# Fitting a nanobody to shikimate kinase

This site on shikimate kinase from Acidimicrobiales mixes charged side chains with small nonpolar patches across helices and strands. A binder must cover nonpolar surface while compensating any polar groups it removes from water.

Target sequence: MSLDASVVLVGLSGTGKSTVAEWVASRAGLPARDLDSLVEDDAGASVARLFADRGEAGFRRLELEALRRVLAGPPAVIATGGGVVTTPGARDLLSGRTVLWLRARTDTLVERLAGDGVTRPLLWSTSAGSDASAGSDLAERLEAMVTERTPLYAEVATDVVDVDGLTVDQVGDRVLELVAADASAGGRR

Starting nanobody: EVQLVESGGGLVQAGGSLRLSCAASGFTISNAEMYWYRQAPGKEREWVAAILEGGSLAYADSVKGRFTISRDNSKNTVYLQMNSLKPEDTAVYYCNVIVRPSPDVNKAYWGQGTQVTVSS

In silico complex, binder last:
């Protein structure tokens, strides 16, 4: 398959965006890009450190700048961070592009995220607020995040792949089919 | 083939009500997820209300208690009942539907929008 436009993957952490991007990129003859890695390279610091030092707003600004740059470059398969859609400027940049929403049920996300040992600032830490959740229930925090972000993912997505019970290659095949169908239907918008 | 057509917009006085419709053709909405968004001139698009997967209803804080989303499967139509309208509700309203045209593929479709104007 020959692609002349970038493919953007959105969705929550635990849906496999980076792994799927690598798999799809290798079959499409495109580079894979990971937006969090691009931000880390630009800043010289990890995402966790950037959240700690600059807060979410500071991280989102760096994230938006990295997204703008990668979309202005050569075609790639781009895995984005789970929160990129919360930034209105990011949603504007994604408008008119091929955006695949990798979506999972909360129980799938809980299983994947609970066992991987990765620190995720918005899921594991609470802001200093009176109403910060007292519980450490990952499922409850994920449900809140799903509720907040579902309409944002739906806003930018051109297609949705439900990943529950699927392997990386099964998800990647569906992404490739969707991208090919969009190209055959007379181009992207 | 697949189409969404919003209707029911118009001019209304503050405090009034409107019911928007989003009529679907080319697919059945009974299992579809549905989202309403709005965009005022010079403003960013914002989410308003949704029927989520599984049928749960969700609303943005700015419209809770005033707006109600519903679905009529016999008419293949989704509605947004908007009560106690305010001038800040003035916007073009868009429906978006995520449907499953085949077992393994979900597609997102948009309507062209309907204008709602709330005069003070």
């Amino acid at each position: 398959m020959s692609l002349d436009a970038s493919v953007v993957l959105v969705g929550l952490s635990g849906t496999g965006k980076s792994t799927v991007a690598e798999w799809v990129a290798s079959r499409a003859g495109l580079p894979a890009r990971d937006l969090d890695s691009l931000v880390e390279d630009d800043a010289g610091a990890s995402v966790a450190r950037l959240f700690a030092d600059r807060g979410e707003a500071g991280f989102r600004r760096l994230e938006l700048e990295a997204l703008r740059r990668v979309l202005a470059g050569p075609p790639a398969v781009i895995a984005t961070g789970g929160g990129v859609v919360t930034t209105p400027g990011a949603r504007d940049l994604l408008s008119g592009r091929t955006v695949l929403w990798l979506r999972a049920r909360t129980d799938t996300l809980v299983e994947r995220l609970a066992g991987d040992g990765v620190t995720r600032p918005l899921l594991w830490s609470t802001s200093a607020g009176s109403d910060a959740s007292a519980g450490s229930d990952l499922a409850e925090r994920l449900e809140a995040m799903v509720t907040e972000r579902t309409p944002l993912y739906a806003e930018v997505a051109t297609d949705v792949v439900d990943v529950d019970g699927l392997t990386v290659d099964q998800v990647g095949d569906r992404v490739l089919e969707l991208v090919a169908a969009d190209a055959s239907a007379g181009g992207r918008r | 083939e697949v189409q969404l057509v919003e209707s029911g917009g118009g001019l209304v006085q503050a405090g009034g009500s409107l019911r928007l419709s989003c009529a679907a053709s080319g697919f059945t909405i009974s299992n579809a997820e549905m989202y309403w968004y709005r965009q005022a001139p010079g403003k960013e698009r914002e989410w308003v209300a949704a029927i989520l997967e599984g049928g749960s209803l969700a609303y943005a804080d700015s419209v809770k208690g005033r707006f109600t989303i519903s679905r009529d499967n016999s008419k293949n139509t989704v509605y947004l009942q908007m009560n106690s309208l305010k001038p800040e509700d003035t916007a073009v309203y868009y429906c978006n539907v995520i449907v499953r045209p085949s077992p393994d593929v979900n597609k997102a479709y948009w309507g062209q929008g309907t204008q709602v104007t709330v005069s003070s």

Every structure here is computed, and every binding outcome is inferred from those models, not measured. Numbering runs sequentially along each chain, without an antibody scheme. Each round changes one binder residue in the best design so far.

## Round 1: Leu57 to Thr

What does a smaller, polar residue do at this CDR2 position?

Prediction: Threonine is expected to impair binding. Leu57 has no steady target contact, so contacts do not explain why the variant cannot be placed reliably.

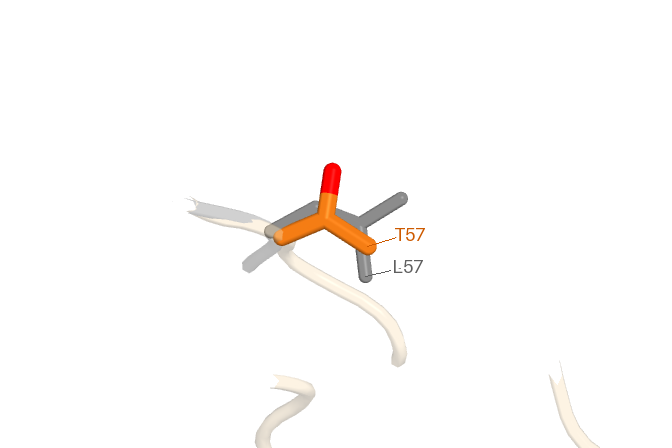
Leu57 to Thr on the earlier pose, old side chain gray and new orange, with no target residue (otherwise blue) near enough to draw. These views use one predicted model apiece and draw its polar contacts as dashes; the text follows the consensus of the predictions, so the two can differ.

## Round 2: Val105 to Pro

How does CDR3 respond to a rigid proline?

Prediction: The change is predicted to impair binding. Val105 has no lasting contact to lose, yet the pose becomes uncertain. Proline may restrict the loop's backbone unfavorably.

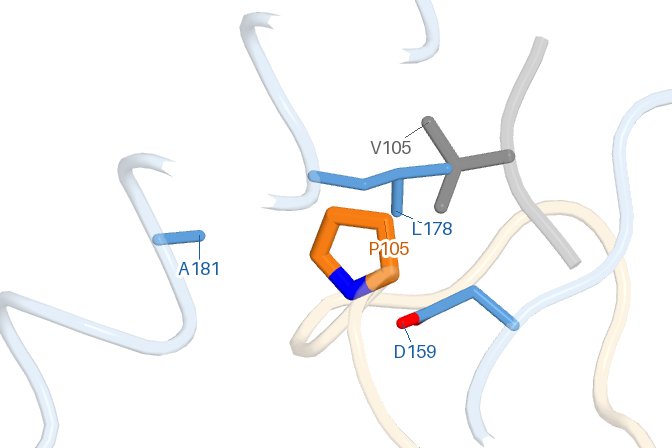
Val105 to Pro on the earlier pose, with target Asp159, Leu178 and Ala181.

## Round 3: Asn106 to Lys

What follows from adding a positive charge here in CDR3?

Prediction: Lysine impairs modelled binding. Asn106 rests against Val160 on a target strand, whereas the variant finds no dependable pose. A charge may suit that nonpolar neighbor poorly.

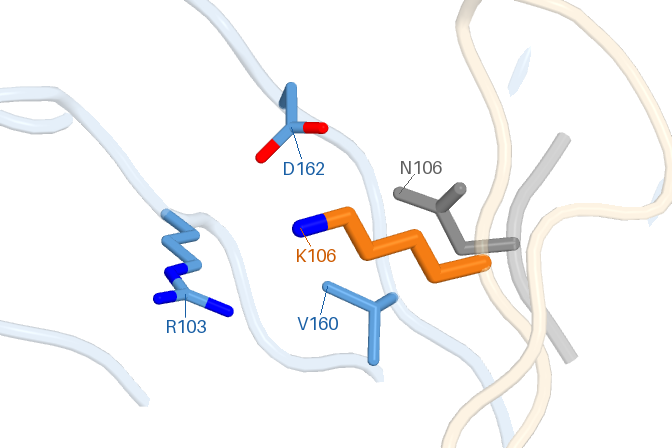
Asn106 to Lys, with target Arg103, Val160 and Asp162.

## Round 4: Met34 to Thr

Does shortening this CDR1 side chain matter?

Prediction: The change is predicted to improve binding and is carried forward. Neither residue steadily touches the target, so any effect is probably indirect, perhaps through the positioning of CDR1.

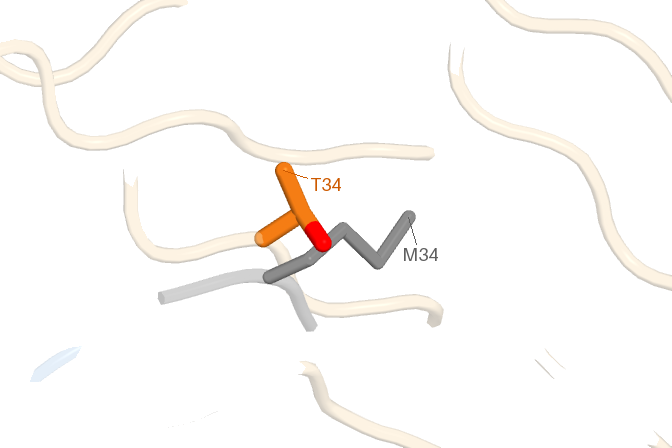
Met34 to Thr, with no target residue near enough to draw.

## Round 5: Tyr35 to Asn

What happens when a small amide replaces this CDR1 ring?

Prediction: Binding is expected to be greatly impaired. Tyr35 lies against target Thr150, Pro151 and Ala154 on a helix. Asparagine yields no reliable pose, probably because it cannot cover this largely nonpolar patch.

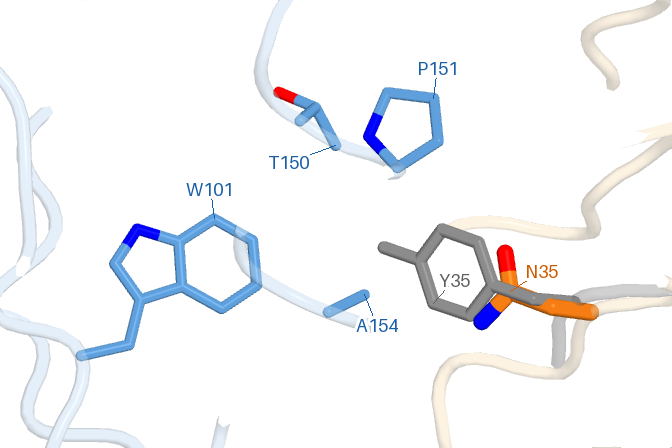
Tyr35 to Asn on the earlier pose, with target Trp101, Thr150, Pro151 and Ala154.

## Round 6: Arg100 to Leu

How does removing this CDR3 charge affect the design?

Prediction: It impairs predicted binding. Arg100 forms a salt bridge with target Asp162 while sitting near the like-charged target Arg103. Leucine leaves the pose uncertain, suggesting that the attraction outweighs the repulsion.

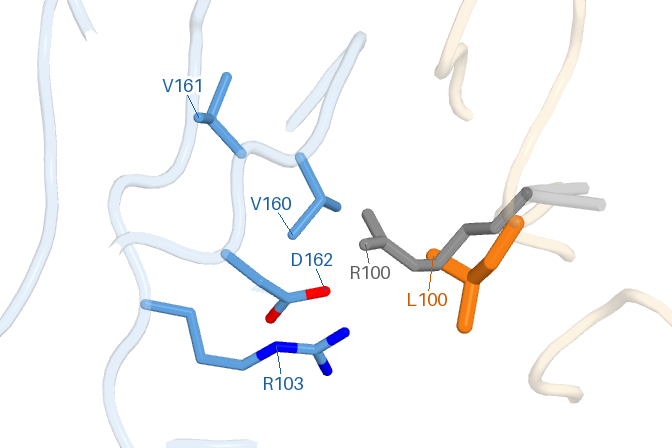
Arg100 to Leu on the earlier pose, with target Arg103, Val160, Val161 and Asp162.

## Round 7: Lys107 to Leu

What if this CDR3 lysine becomes nonpolar?

Prediction: Leucine is predicted to impair binding severely. Lys107 pairs with target Asp182. Leucine cannot make that salt bridge, which may be why no convincing complex emerges.

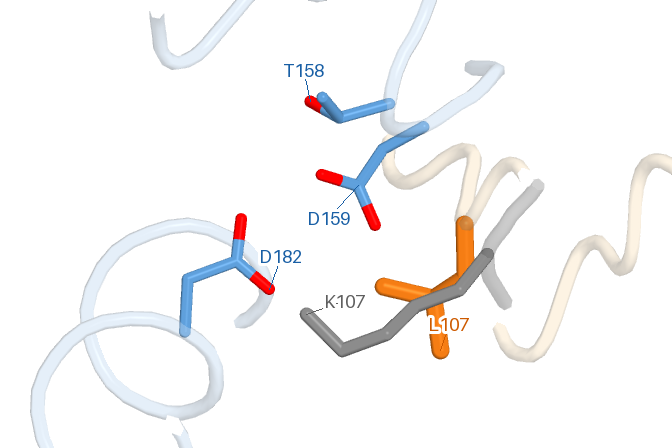
Lys107 to Leu on the earlier pose, with target Thr158, Asp159 and Asp182.

## Round 8: Leu52 to Asn

How does a polar residue of similar size fare in CDR2?

Prediction: Modelled binding is greatly impaired. Leu52 only grazes target Thr150, and so slight a contact does not explain why the variant has no dependable pose.

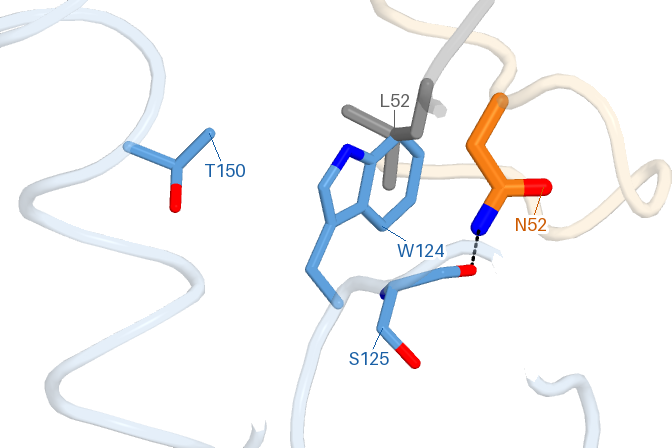
Leu52 to Asn, with target Trp124, Ser125 and Thr150.

## Round 9: Asn106 to Leu

How does a nonpolar residue of similar size fare in CDR3?

Prediction: Leucine is predicted to improve binding greatly and is kept. Asn106 hydrogen-bonds to the backbone of target Val160. Leu106 makes a backbone-to-backbone hydrogen bond there and also nestles against the valine, while binder Ile98 loses its own contact with it. Backbone pairing combined with nonpolar cover plausibly suits this strand.

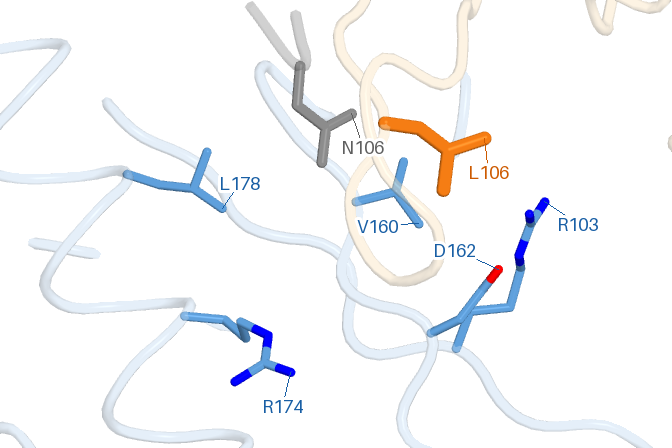
Asn106 to Leu, with target Arg103, Val160, Asp162, Arg174 and Leu178.

## Round 10: Pro103 to Arg

What does a flexible, charged residue do in place of this CDR3 proline?

Prediction: Expected binding is essentially unchanged, and proline stays. Binder Pro103 merely brushes target Asp162, and the new arginine finds no steady partner.

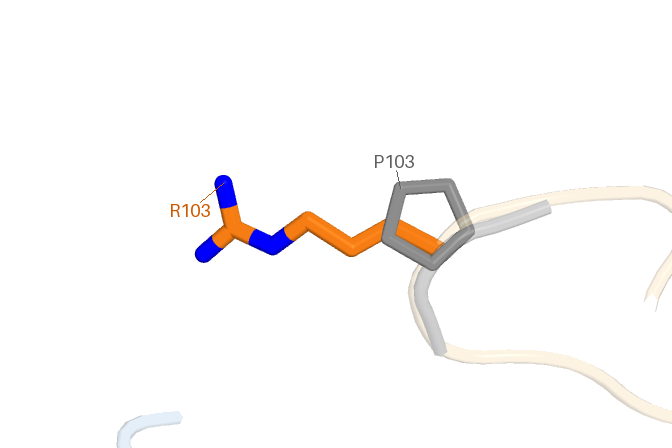
Binder Pro103 to Arg, with no target residue near enough to draw.

## Round 11: Lys107 to Gly

What comes of removing this side chain altogether?

Prediction: Glycine is expected to impair binding sharply. Lys107 now forms a salt bridge with target Asp159, whereas glycine only skims target Asp159 and Arg188. Binder Ile98 regains target Val160, but binder Asp104 leaves target Leu166, and binder Ala108 loses its backbone hydrogen bond to target Thr158. As with leucine, the missing charge may unseat the loop.

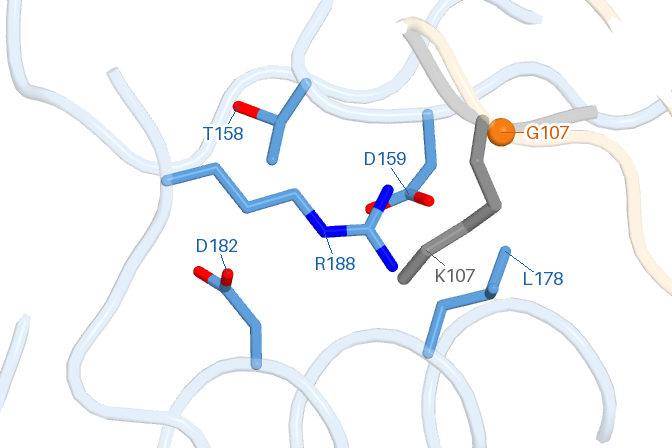
Lys107 to Gly, with target Thr158, Asp159, Leu178, Asp182 and Arg188.

## Round 12: Leu106 to Tyr

How does an aromatic ring compare with leucine here?

Prediction: Tyrosine greatly impairs computed binding. It keeps leucine's interactions with target Val160 and adds packing and a hydrogen bond to target Asp162, while binder Ile98 regains Val160. However, binder Arg100 loses its salt bridge to Asp162, along with its closeness to target Arg103. The ring may displace a more valuable interaction than it supplies.

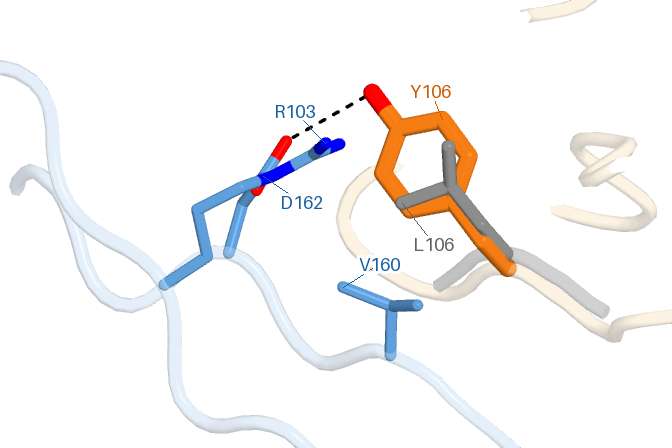
Leu106 to Tyr, with target Arg103, Val160 and Asp162.

## Round 13: Asn96 to Leu

What does a nonpolar residue do at the base of CDR3?

Prediction: The change is predicted to impair binding strongly. Asn96 lightly touches target Ala154, and the variant cannot be placed reliably. That faint contact leaves the result unexplained.

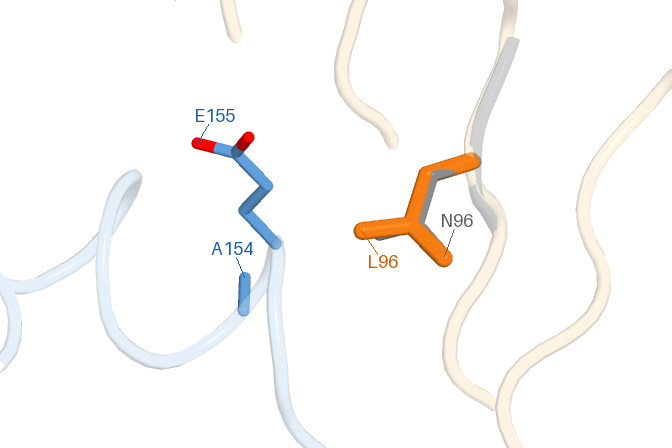
Asn96 to Leu on the earlier pose, with target Ala154 and Glu155.

## Round 14: Leu52 to Ala

What happens when this side chain shrinks to a methyl group?

Prediction: Modelled binding holds about level, and leucine stays. The light touch on target Thr150 disappears. Binder Glu53 loses both a salt bridge to target Arg103 and a like-charge approach to target Asp162, which may cancel. Asparagine's earlier result may therefore reflect polarity more than lost bulk.

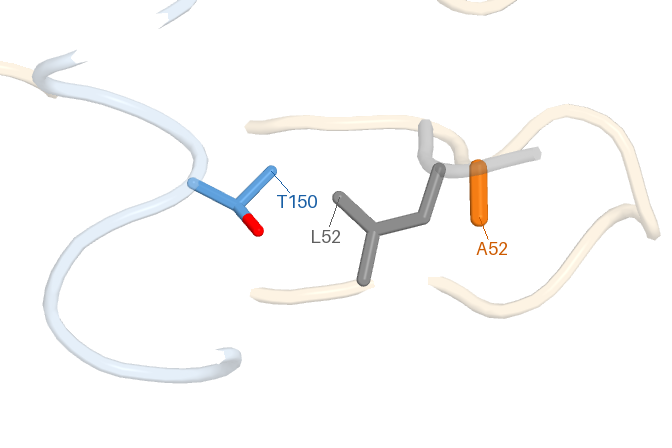
Leu52 to Ala, with target Thr150.

## Round 15: Ala108 to Leu

What does extra bulk do at this CDR3 position?

Prediction: It is expected to impair binding greatly. Leucine presses against target Ala154, Ala157, Asp159 and Val160, but alanine's backbone hydrogen bond to target Thr158 is gone. Binder Leu106 gains contact with target Asp162, and binder Ile98 loses target Ala154. The bulk probably disturbs the backbone pairing.

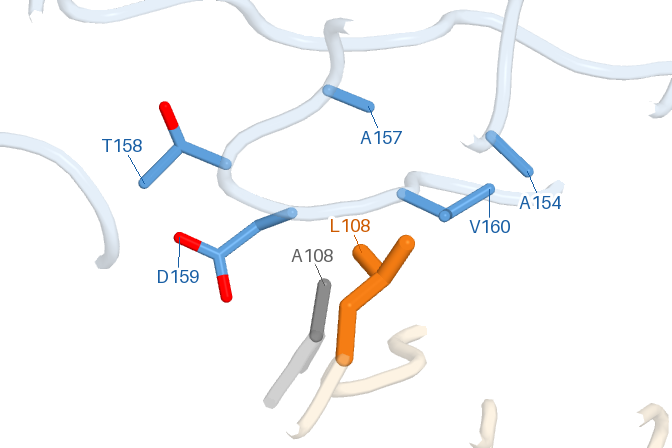
Ala108 to Leu, with target Ala154, Ala157, Thr158, Asp159 and Val160.

## Round 16: Arg100 to Ile

How does a beta-branched residue compare with arginine?

Prediction: Isoleucine severely impairs predicted binding. It makes no steady contact, giving up the salt bridge to target Asp162. Neither relief from target Arg103 nor new packing of binder Ile98 against target Trp101 and Val160 appears to compensate.

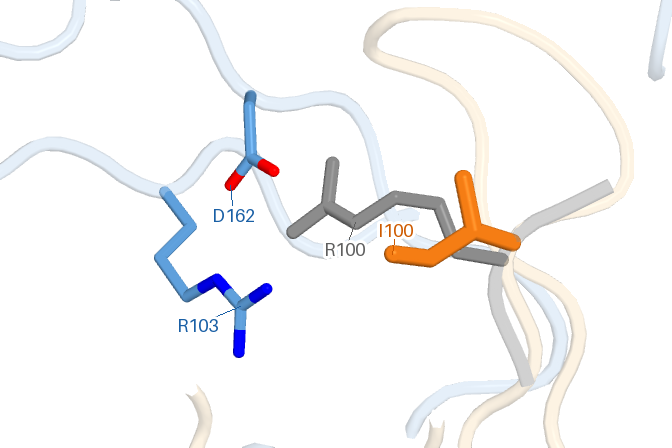
Arg100 to Ile, with target Arg103 and Asp162.

## Round 17: Ile98 to Leu

Does moving a branch in this CDR3 side chain matter?

Prediction: Leucine is predicted to improve binding and is carried forward. Ile98 sits against target Ala154, while Leu98 only grazes target Trp101 and Val160. These contacts do not account for the gain.

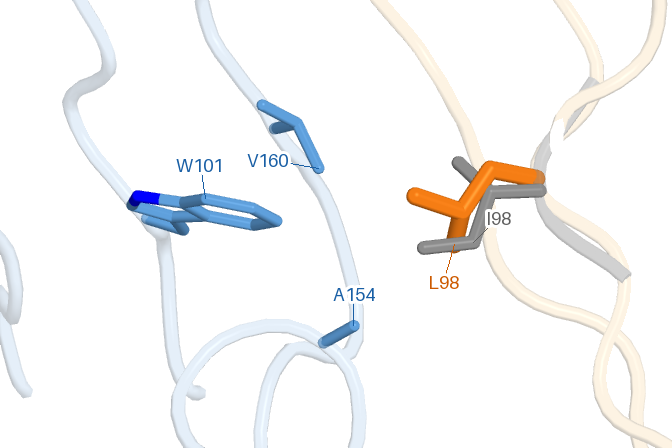
Ile98 to Leu, with target Trp101, Ala154 and Val160.

## Round 18: Tyr35 to Trp

What does a larger ring do against the target helix?

Prediction: Computed binding is about the same, so tyrosine stays. Both rings cover target Thr150, Pro151 and Ala154, suggesting that either suffices. Binder Asn96 gains a hydrogen bond to the Ala154 backbone, and binder Glu53 no longer approaches target Asp162, without clear benefit.

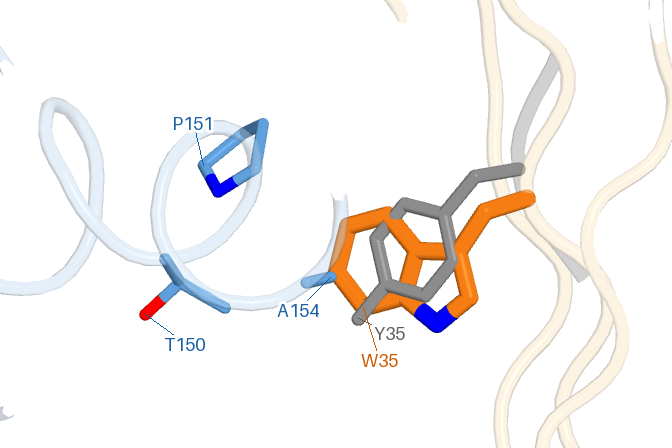
Tyr35 to Trp, with target Thr150, Pro151 and Ala154.

## What this target wants from a binder

The best design combines Met34 to Thr, Asn106 to Leu and Ile98 to Leu. It is predicted to bind far better than the start, with a confidently modelled interface.

Final nanobody: EVQLVESGGGLVQAGGSLRLSCAASGFTISNAETYWYRQAPGKEREWVAAILEGGSLAYADSVKGRFTISRDNSKNTVYLQMNSLKPEDTAVYYCNVLVRPSPDVLKAYWGQGTQVTVSS

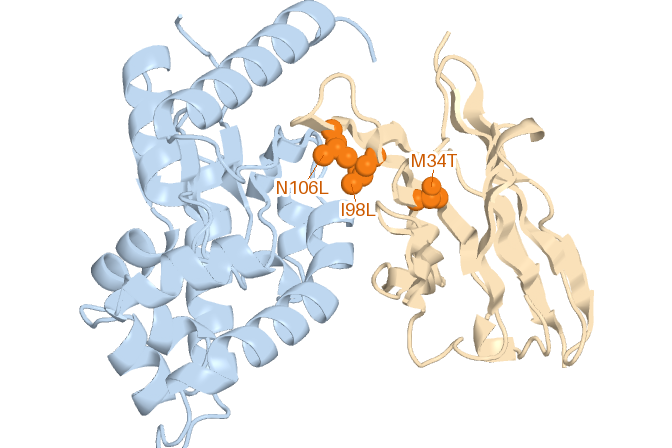
The final complex, target pale blue and binder pale orange, with changed side chains as orange spheres.

The predictions favor a CDR3 that runs along the target strand, pairing the backbones of binder Asp104, Leu106 and Ala108 with target Asp162, Val160 and Thr158. In the binder, they favor a medium nonpolar side chain at 106, a small one at 108, and positive charges at 100 and 107, which meet target Asp162, Asp159 and Asp182.

The target helix appears to want an aromatic ring at binder position 35, alongside framework Tyr37, Arg45, Trp47 and Trp110 around target Pro151 and Glu155. Binder Glu33 and Glu44 add salt bridges to target Arg103 and Arg91, though no round tests these supporting residues. Binder Thr34 and Leu98 are favored for less visible reasons.

In the binder, the models argue against removing the charge at 100 or 107, lysine or tyrosine at 106, asparagine at 35 or 52, leucine at 96 or 108, proline at 105 and threonine at 57. Extra contacts seem a poor trade here when they cost backbone pairing or a CDR3 salt bridge.